# Side-chain swaps in a minibinder against a tyrosine kinase

The target was a non-specific protein-tyrosine kinase from Euteleostomi, possibly a single domain of it: MQCEEGTEWLLELLMEVQLQQYFLRIRDDLNVTRLSHFDYVKNEDLEKIGMGRPGQRRLWEAVKRRKAMCKRNNFLTENGQKTS

The starting design was a 77-residue minibinder: QQLLAAASTLAGLAIIAKRFMKNLKQMRAEFLERMRKAREKNGGEDEKEEEEEMRAFMKMERELIEAFMRWMRRKLQ

Co-folded model of the target and the binder:
């Protein structure tokens, strides 16, 4: 699974929570091209691109889920290489 | 979650594509309604600004479709 290659991961994340209409604004106005870039995004930024509070909550849930998924994948890869 | 699991099958991808197109059509309908209401207020005086907004929307729509098509291709490989 490719957590951060290109921008397809961002579209995938947004489709999971039906926020794909914000894809270009998040990518281009908020400069999100990697998952960690969401650390610099604030709710007021999302409000400025037209995302209301229910959408903001769904977005943060999706970001949290994807960060956990990517952390798990890195853990499994690291542990699989740990022994012989 | 349900999206990722559905994307692993051709039938699931078709459902996802249909939903994406439905959402896109709704976005387009909402944009056109905004433009219609703006035209009614201005009596058609801002034709150049209207063309600029239409061009910006069409660009956004094209880029979103292209990103979705790339996503679909990756799921099919």
């Amino acid at each position: 699974m490719q957590c951060e290659e290109g921008t397809e991961w961002l579209l995938e994340l947004l489709m999971e929570v039906q926020l794909q209409q914000y894809f270009l604004r998040i990518r281009d106005d908020l400069n999100v091209t990697r998952l960690s870039h969401f650390d610099y995004v604030k709710n007021e930024d999302l409000e400025k691109i037209g995302m209301g509070r229910p959408g903001q909550r769904r977005l943060w849930e999706a970001v949290k889920r994807r960060k956990a998924m990517c952390k798990r994948n890195n853990f499994l890869t690291e542990n699989g290489q740990k022994t012989s | 979650q349900q999206l990722l699991a559905a994307a692993s099958t051709l039938a699931g991808l078709a459902i996802i594509a249909k939903r994406f197109m439905k959402n896109l059509k709704q976005m387009r309908a909402e944009f056109l309604e905004r433009m219609r209401k703006a035209r009614e207020k201005n009596g058609g005086e801002d034709e150049k600004e209207e063309e600029e907004e239409m061009r910006a929307f069409m660009k956004m729509e094209r880029e979103l479709i292209e990103a979705f098509m790339r996503w679909m291709r990756r799921k099919l490989q």

The site was largely helical, with the hydrophobic target residues L11, M15, F23 and L24 lying between acidic E8, E12 and E16 and basic R25 and R27. The binder met it mainly through its third helix and the start of its first. All structures and binding effects described here were computed, and none was measured. Each candidate was made from the running best, initially the starting design, and compared with it. Swaps always name binder residues.

## 1. R19Q and F68M

R19, in helix 2, grazed target Q18, while F68, in helix 3, rested on target L11 and M15. Together, the swaps were predicted to weaken binding greatly. No reliable complex emerged. Flexible methionine may have covered the hydrophobic patch less well than a ring, although R19Q could also have contributed.

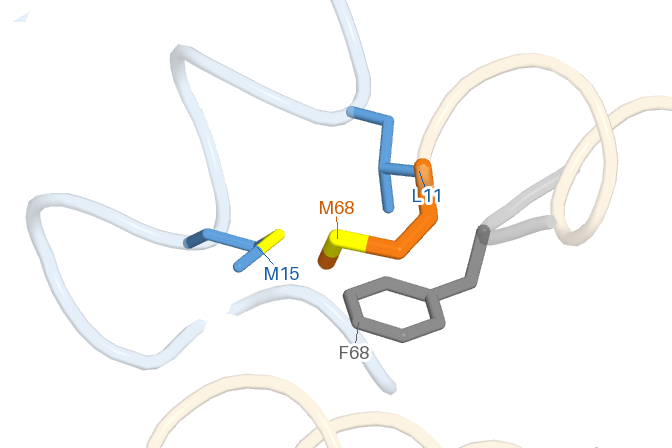
F68M beside target L11 and M15, with the old side chain in gray, the new in orange and target residues in blue. Each close-up shows one of several predicted models, with close polar atoms joined by dashes; some don't hold up in repeat predictions, and the text doesn't count them.

## 2. E63Q and W71H

In helix 3, E63 lay against target L24 and formed a salt bridge with R27, close to the like-charged D28. W71 covered target E8, E12 and M15 and hydrogen-bonded to E12. According to the prediction, this candidate held the target far less well. Its position was uncertain, plausibly because glutamine lacked the charge for the bridge and histidine offered a much smaller ring.

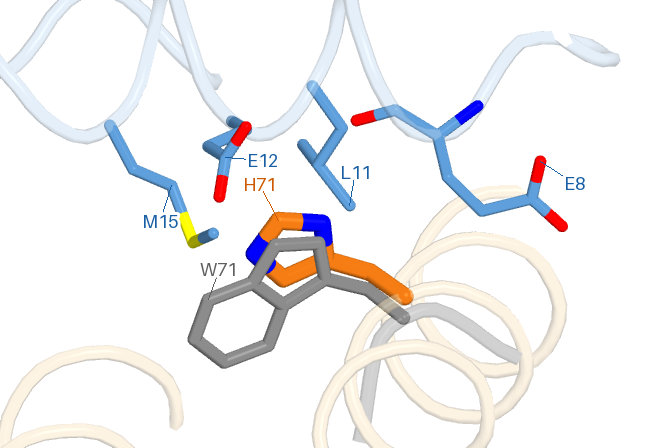
W71H, overlaid on the earlier pose, with target E8, L11, E12 and M15.

## 3. A67I and W71Y

A67, in helix 3, touched target F23, one turn from the contacts of W71 with target E8, E12 and M15. With both replaced, binding was expected to fall sharply. The model could not place the binder with confidence. Tyrosine may have reproduced neither the breadth nor the hydrogen-bond geometry of tryptophan, but the pair did not separate the two effects.

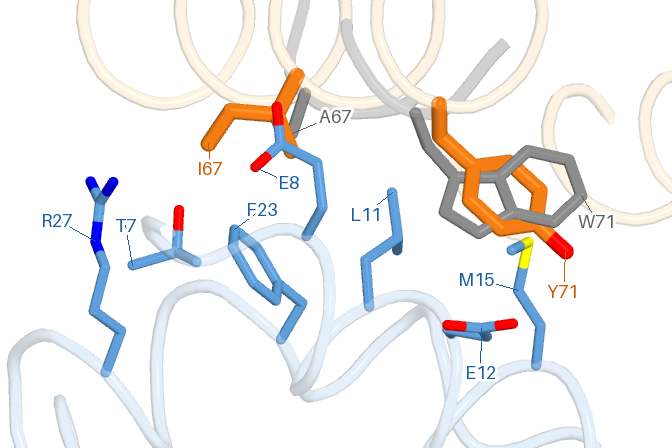
A67I and W71Y among target T7, E8, L11, E12, M15, F23 and R27.

## 4. A67K and R74Y

A67 sat against target F23, and R74, late in helix 3, formed salt bridges with target E5 and E8. These swaps worsened predicted binding by a wide margin. No dependable pose was found. Lysine probably suited the hydrophobic surroundings of F23 poorly, and tyrosine could not supply a charge to the glutamates.

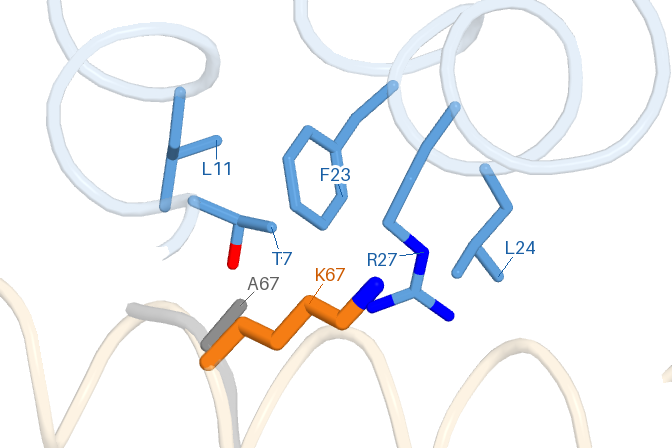
A67K, superimposed on the earlier pose, with target T7, L11, F23, L24 and R27.

## 5. L3D and F68L

L3, in helix 1, lay across target E12, M15 and E16, while F68 covered target L11 and M15. The prediction made this binder worse at holding the target. D3 kept no stable contact and L68 only brushed its partners, although binder L64 gained contact with target L24. Aspartate was probably repelled by the glutamates, and leucine seemed too short to replace the ring.

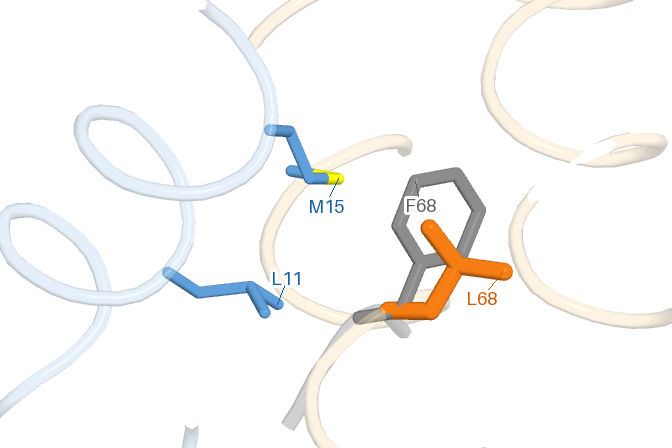
F68L next to target L11 and M15.

## 6. R19N and D46G

R19 made only glancing contact with target Q18, and D46, in a loop, had no lasting contact with the target. Once both were swapped, expected binding dropped far below that of the running best. The complex was not confidently modelled, a result that such sparse contacts did not explain.

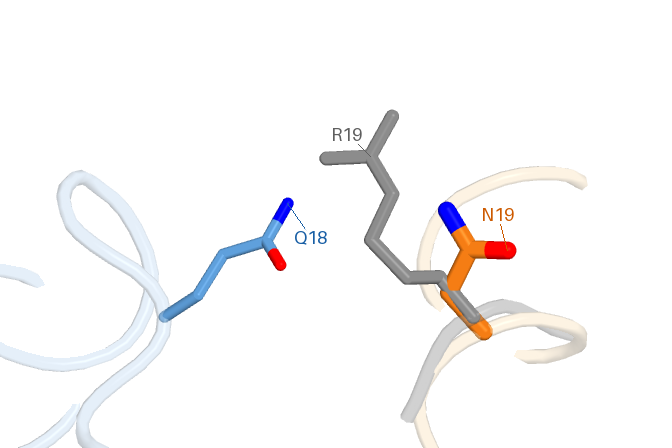
R19N, overlaid on the earlier pose, near target Q18.

## 7. L4A and K75Q

L4, in helix 1, leaned on target E12, and K75, in helix 3, formed a salt bridge with the same residue. The pair proved highly unfavorable to predicted binding. No convincing arrangement remained, perhaps because E12 lost a packing partner and a countercharge at once.

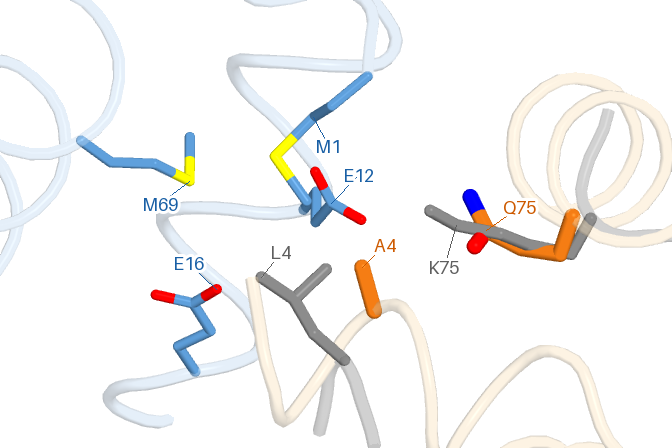
L4A and K75Q, superimposed on the earlier pose, with target M1, E12, E16 and M69.

## 8. N23Q and E63W

N23, in helix 2, just reached target Q20, while E63 contacted target L24 and paired with R27. By the prediction, the candidate gripped the target much more weakly. Its docking was unresolved. Tryptophan removed the charge facing R27 and may have crowded the site, though a cost from the longer amide at position 23 could not be excluded.

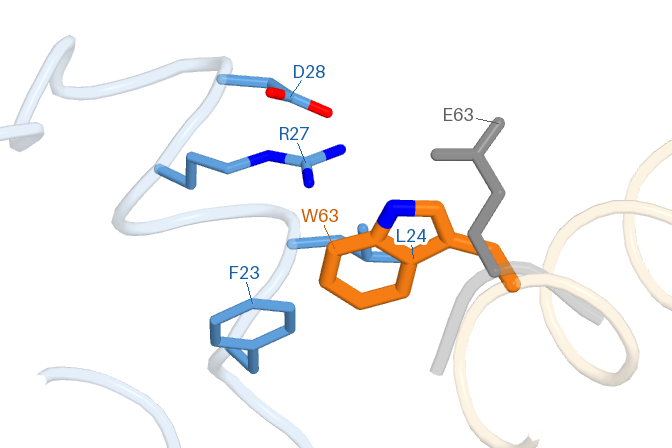
E63W, overlaid on the earlier pose, with target F23, L24, R27 and D28.

## 9. F68L and K75E

F68 rested on target L11 and M15, and K75 paired with target E12. For this variant, a large decrease in binding was expected. The model settled on no trustworthy pose. F68L had given a milder loss alongside L3D, suggesting that placing an acid opposite E12 at position 75 was especially costly.

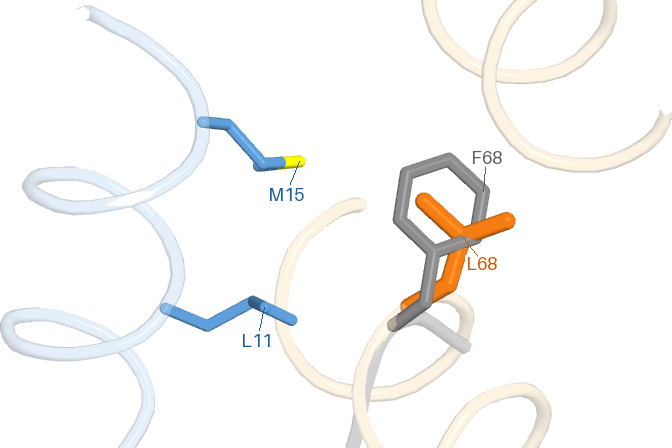
F68L, superimposed on the earlier pose, beside target L11 and M15.

## 10. Q2A and M60E

Q2, in helix 1, had no persistent target contact, whereas M60, in helix 3, lay against target L24. These swaps improved predicted binding, and the candidate became the running best. A2 stayed clear of the target, while E60 retained the L24 contact and added a salt bridge to target R25. Glutamate probably suited a position between a hydrophobic and a basic residue, although its effect was not isolated from that of Q2A.

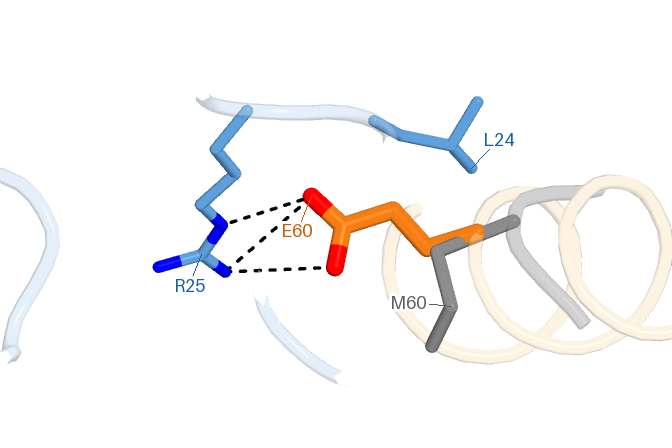
M60E with target L24 and R25.

## 11. L4V and E60T

L4 touched target E12, and the newly adopted E60 engaged target L24 and R25. According to the prediction, the binder became far worse at holding the target. It could not be positioned reliably. Threonine could not form the salt bridge, and both replacements were shorter, β-branched residues, which tend to favor helices less.

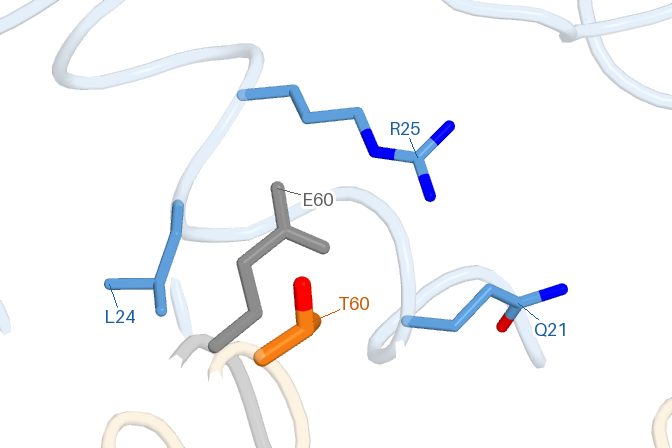
E60T near target Q21, L24 and R25.

## 12. Q1L and L64Q

The terminal Q1 skimmed target E16 and R65, while L64, in helix 3, nestled against target Q20 and F23. With these swaps, binding was expected to decline steeply. No well-defined complex resulted. A polar amide against F23 seemed a likelier cause than the change at the loosely engaged terminus.

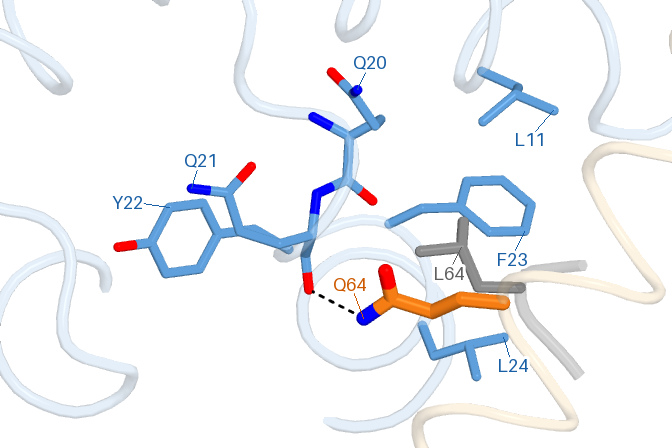
L64Q among target L11, Q20, Q21, Y22, F23 and L24.

## 13. E60K and R74Q

E60 formed a salt bridge with target R25, and R74 now formed one with target E8. The two swaps greatly reduced predicted binding. The binding mode was left uncertain, probably because neither bridge could form and lysine brought a positive charge toward R25.

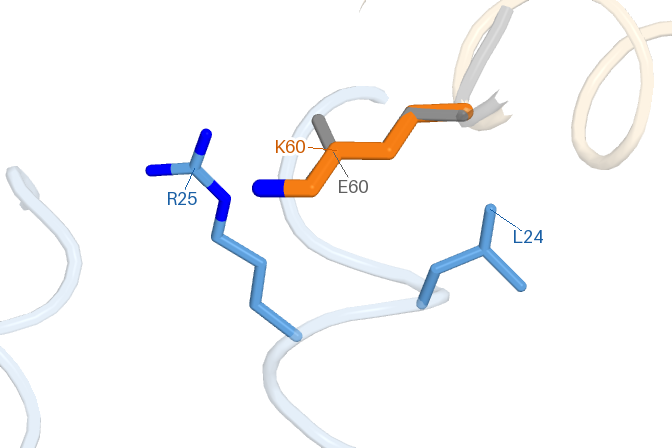
E60K, overlaid on the earlier pose, with target L24 and R25.

## 14. L64H and R74Y

L64 contacted target Q20 and F23, and R74 paired with target E8. The computed hold on the target was much poorer. No credible pose was obtained. As in earlier candidates, a more polar residue at 64 or a neutral one at 74 may have mismatched the opposing surface, but their shares were unknown.

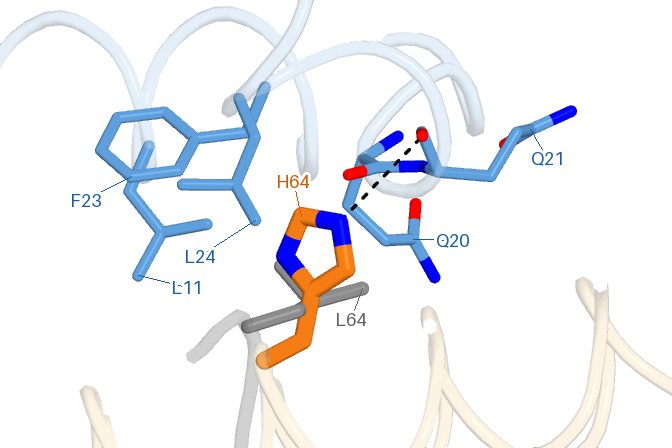
L64H with target L11, Q20, Q21, F23 and L24.

## 15. L4F and E60R

L4 lay against target E12, while E60 touched target L24 and bridged to R25. Once these were replaced, expected binding fell well below that of the running best. The model gave no secure placement. Arginine, like lysine, would be expected to repel R25, and phenylalanine may have been too bulky at position 4.

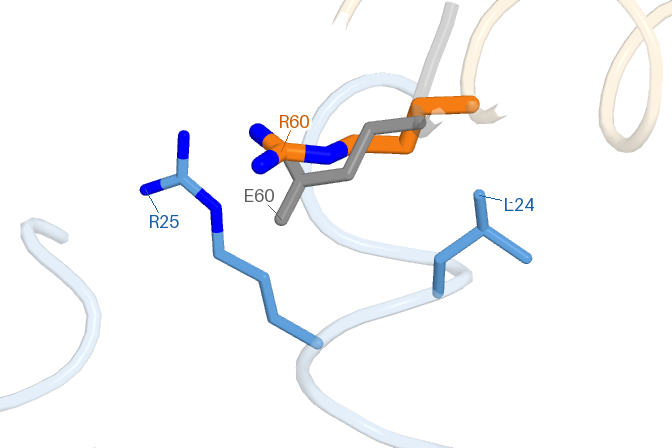
E60R beside target L24 and R25.

## 16. M27Y and A56R

M27, in helix 2, rested on target Q21, and A56, in helix 3, made no sustained target contact. This pair strengthened predicted binding and was carried forward. Y27 kept the Q21 contact, while R56 formed a salt bridge with target D29 despite approaching the like-charged R25. Binder F20 gained contact with target M15, and binder N23 hydrogen-bonded to target Q21 and the backbone of Q18. Binder A67 loosened from target F23, and binder R70 no longer lay close to target R27. The gain plausibly reflected the new bridge and closer engagement of helix 2.

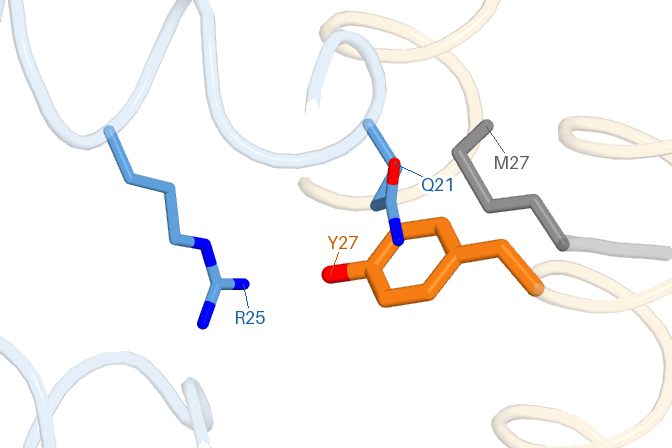
M27Y with target Q21 and R25.

## 17. K41A and A67I

K41, in helix 2, had no regular target contact, and A67 now only grazed target L11 and F23. According to the prediction, this candidate held the target better, and it became the running best. A41 remained outside the interface, while I67 packed against F23. Binder L24 and L64 gained contact with target Q21, the latter giving up Q20, and W71 reached target L11. Binder E63 also lost its proximity to target D28.

Isoleucine probably filled space that alanine had left open. Its appearance in candidate 3 therefore pointed toward W71Y as the liability there, although the backgrounds differed.

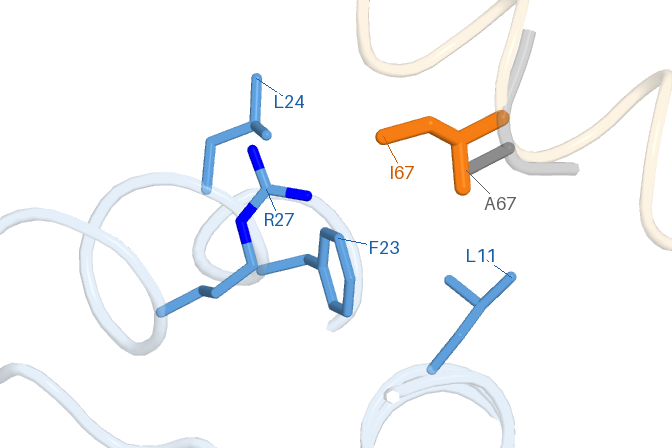
A67I among target L11, F23, L24 and R27.

## 18. L3K and N23Y

L3 spanned target E12, M15 and E16, while N23 touched target Q20 and hydrogen-bonded to Q21 and the Q18 backbone. With both swapped, binding was expected to decrease greatly. No firm pose survived. Tyrosine probably could not reproduce the hydrogen bonds of the compact amide, and lysine may have covered M15 poorly despite the neighboring acids.

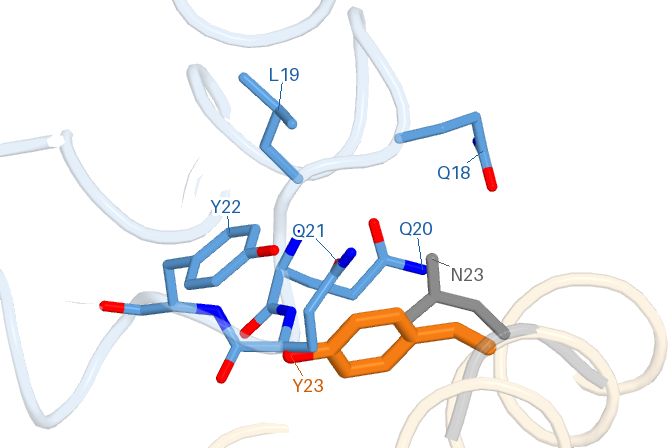
N23Y, superimposed on the earlier pose, with target Q18, L19, Q20, Q21 and Y22.

## The resulting design and the preferences of the target

The best design overall was candidate 17: QALLAAASTLAGLAIIAKRFMKNLKQYRAEFLERMRKAREANGGEDEKEEEEEMRRFMKEERELIEIFMRWMRRKLQ

It carried Q2A, M27Y, K41A, A56R, M60E and A67I. Its interface was modelled with confidence, and its predicted binding was far better than that of the starting design.

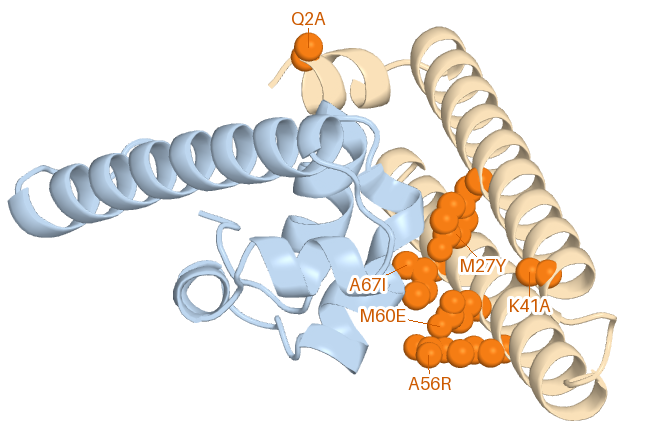
The final complex, with the target in pale blue, the binder in pale orange and side chains differing from the start as orange spheres.

Because swaps came in pairs, the preferences at individual positions remained inferences. The predictions favored a hydrophobic center, with binder L64 and I67 against target F23, F68 against M15, W71 across L11 and M15, and L3 over M15 and its acidic neighbors. Around it they favored complementary charges: binder E60 and E63 opposite target R25 and R27, R56 opposite D29, and R74 and K75 toward the acidic E8 and E12. Helix 2 completed the interface, with F20 on target M15, L24 and Y27 on target Q21, and a small amide at 23 to make hydrogen bonds.

The predictions disfavored candidates with smaller side chains at binder positions 68 or 71, polar or charged ones at 3, 64 or 67, or replacements for L4, N23 or the peripheral R19. They likewise argued against removing or reversing the charges at 60, 63, 74 and 75.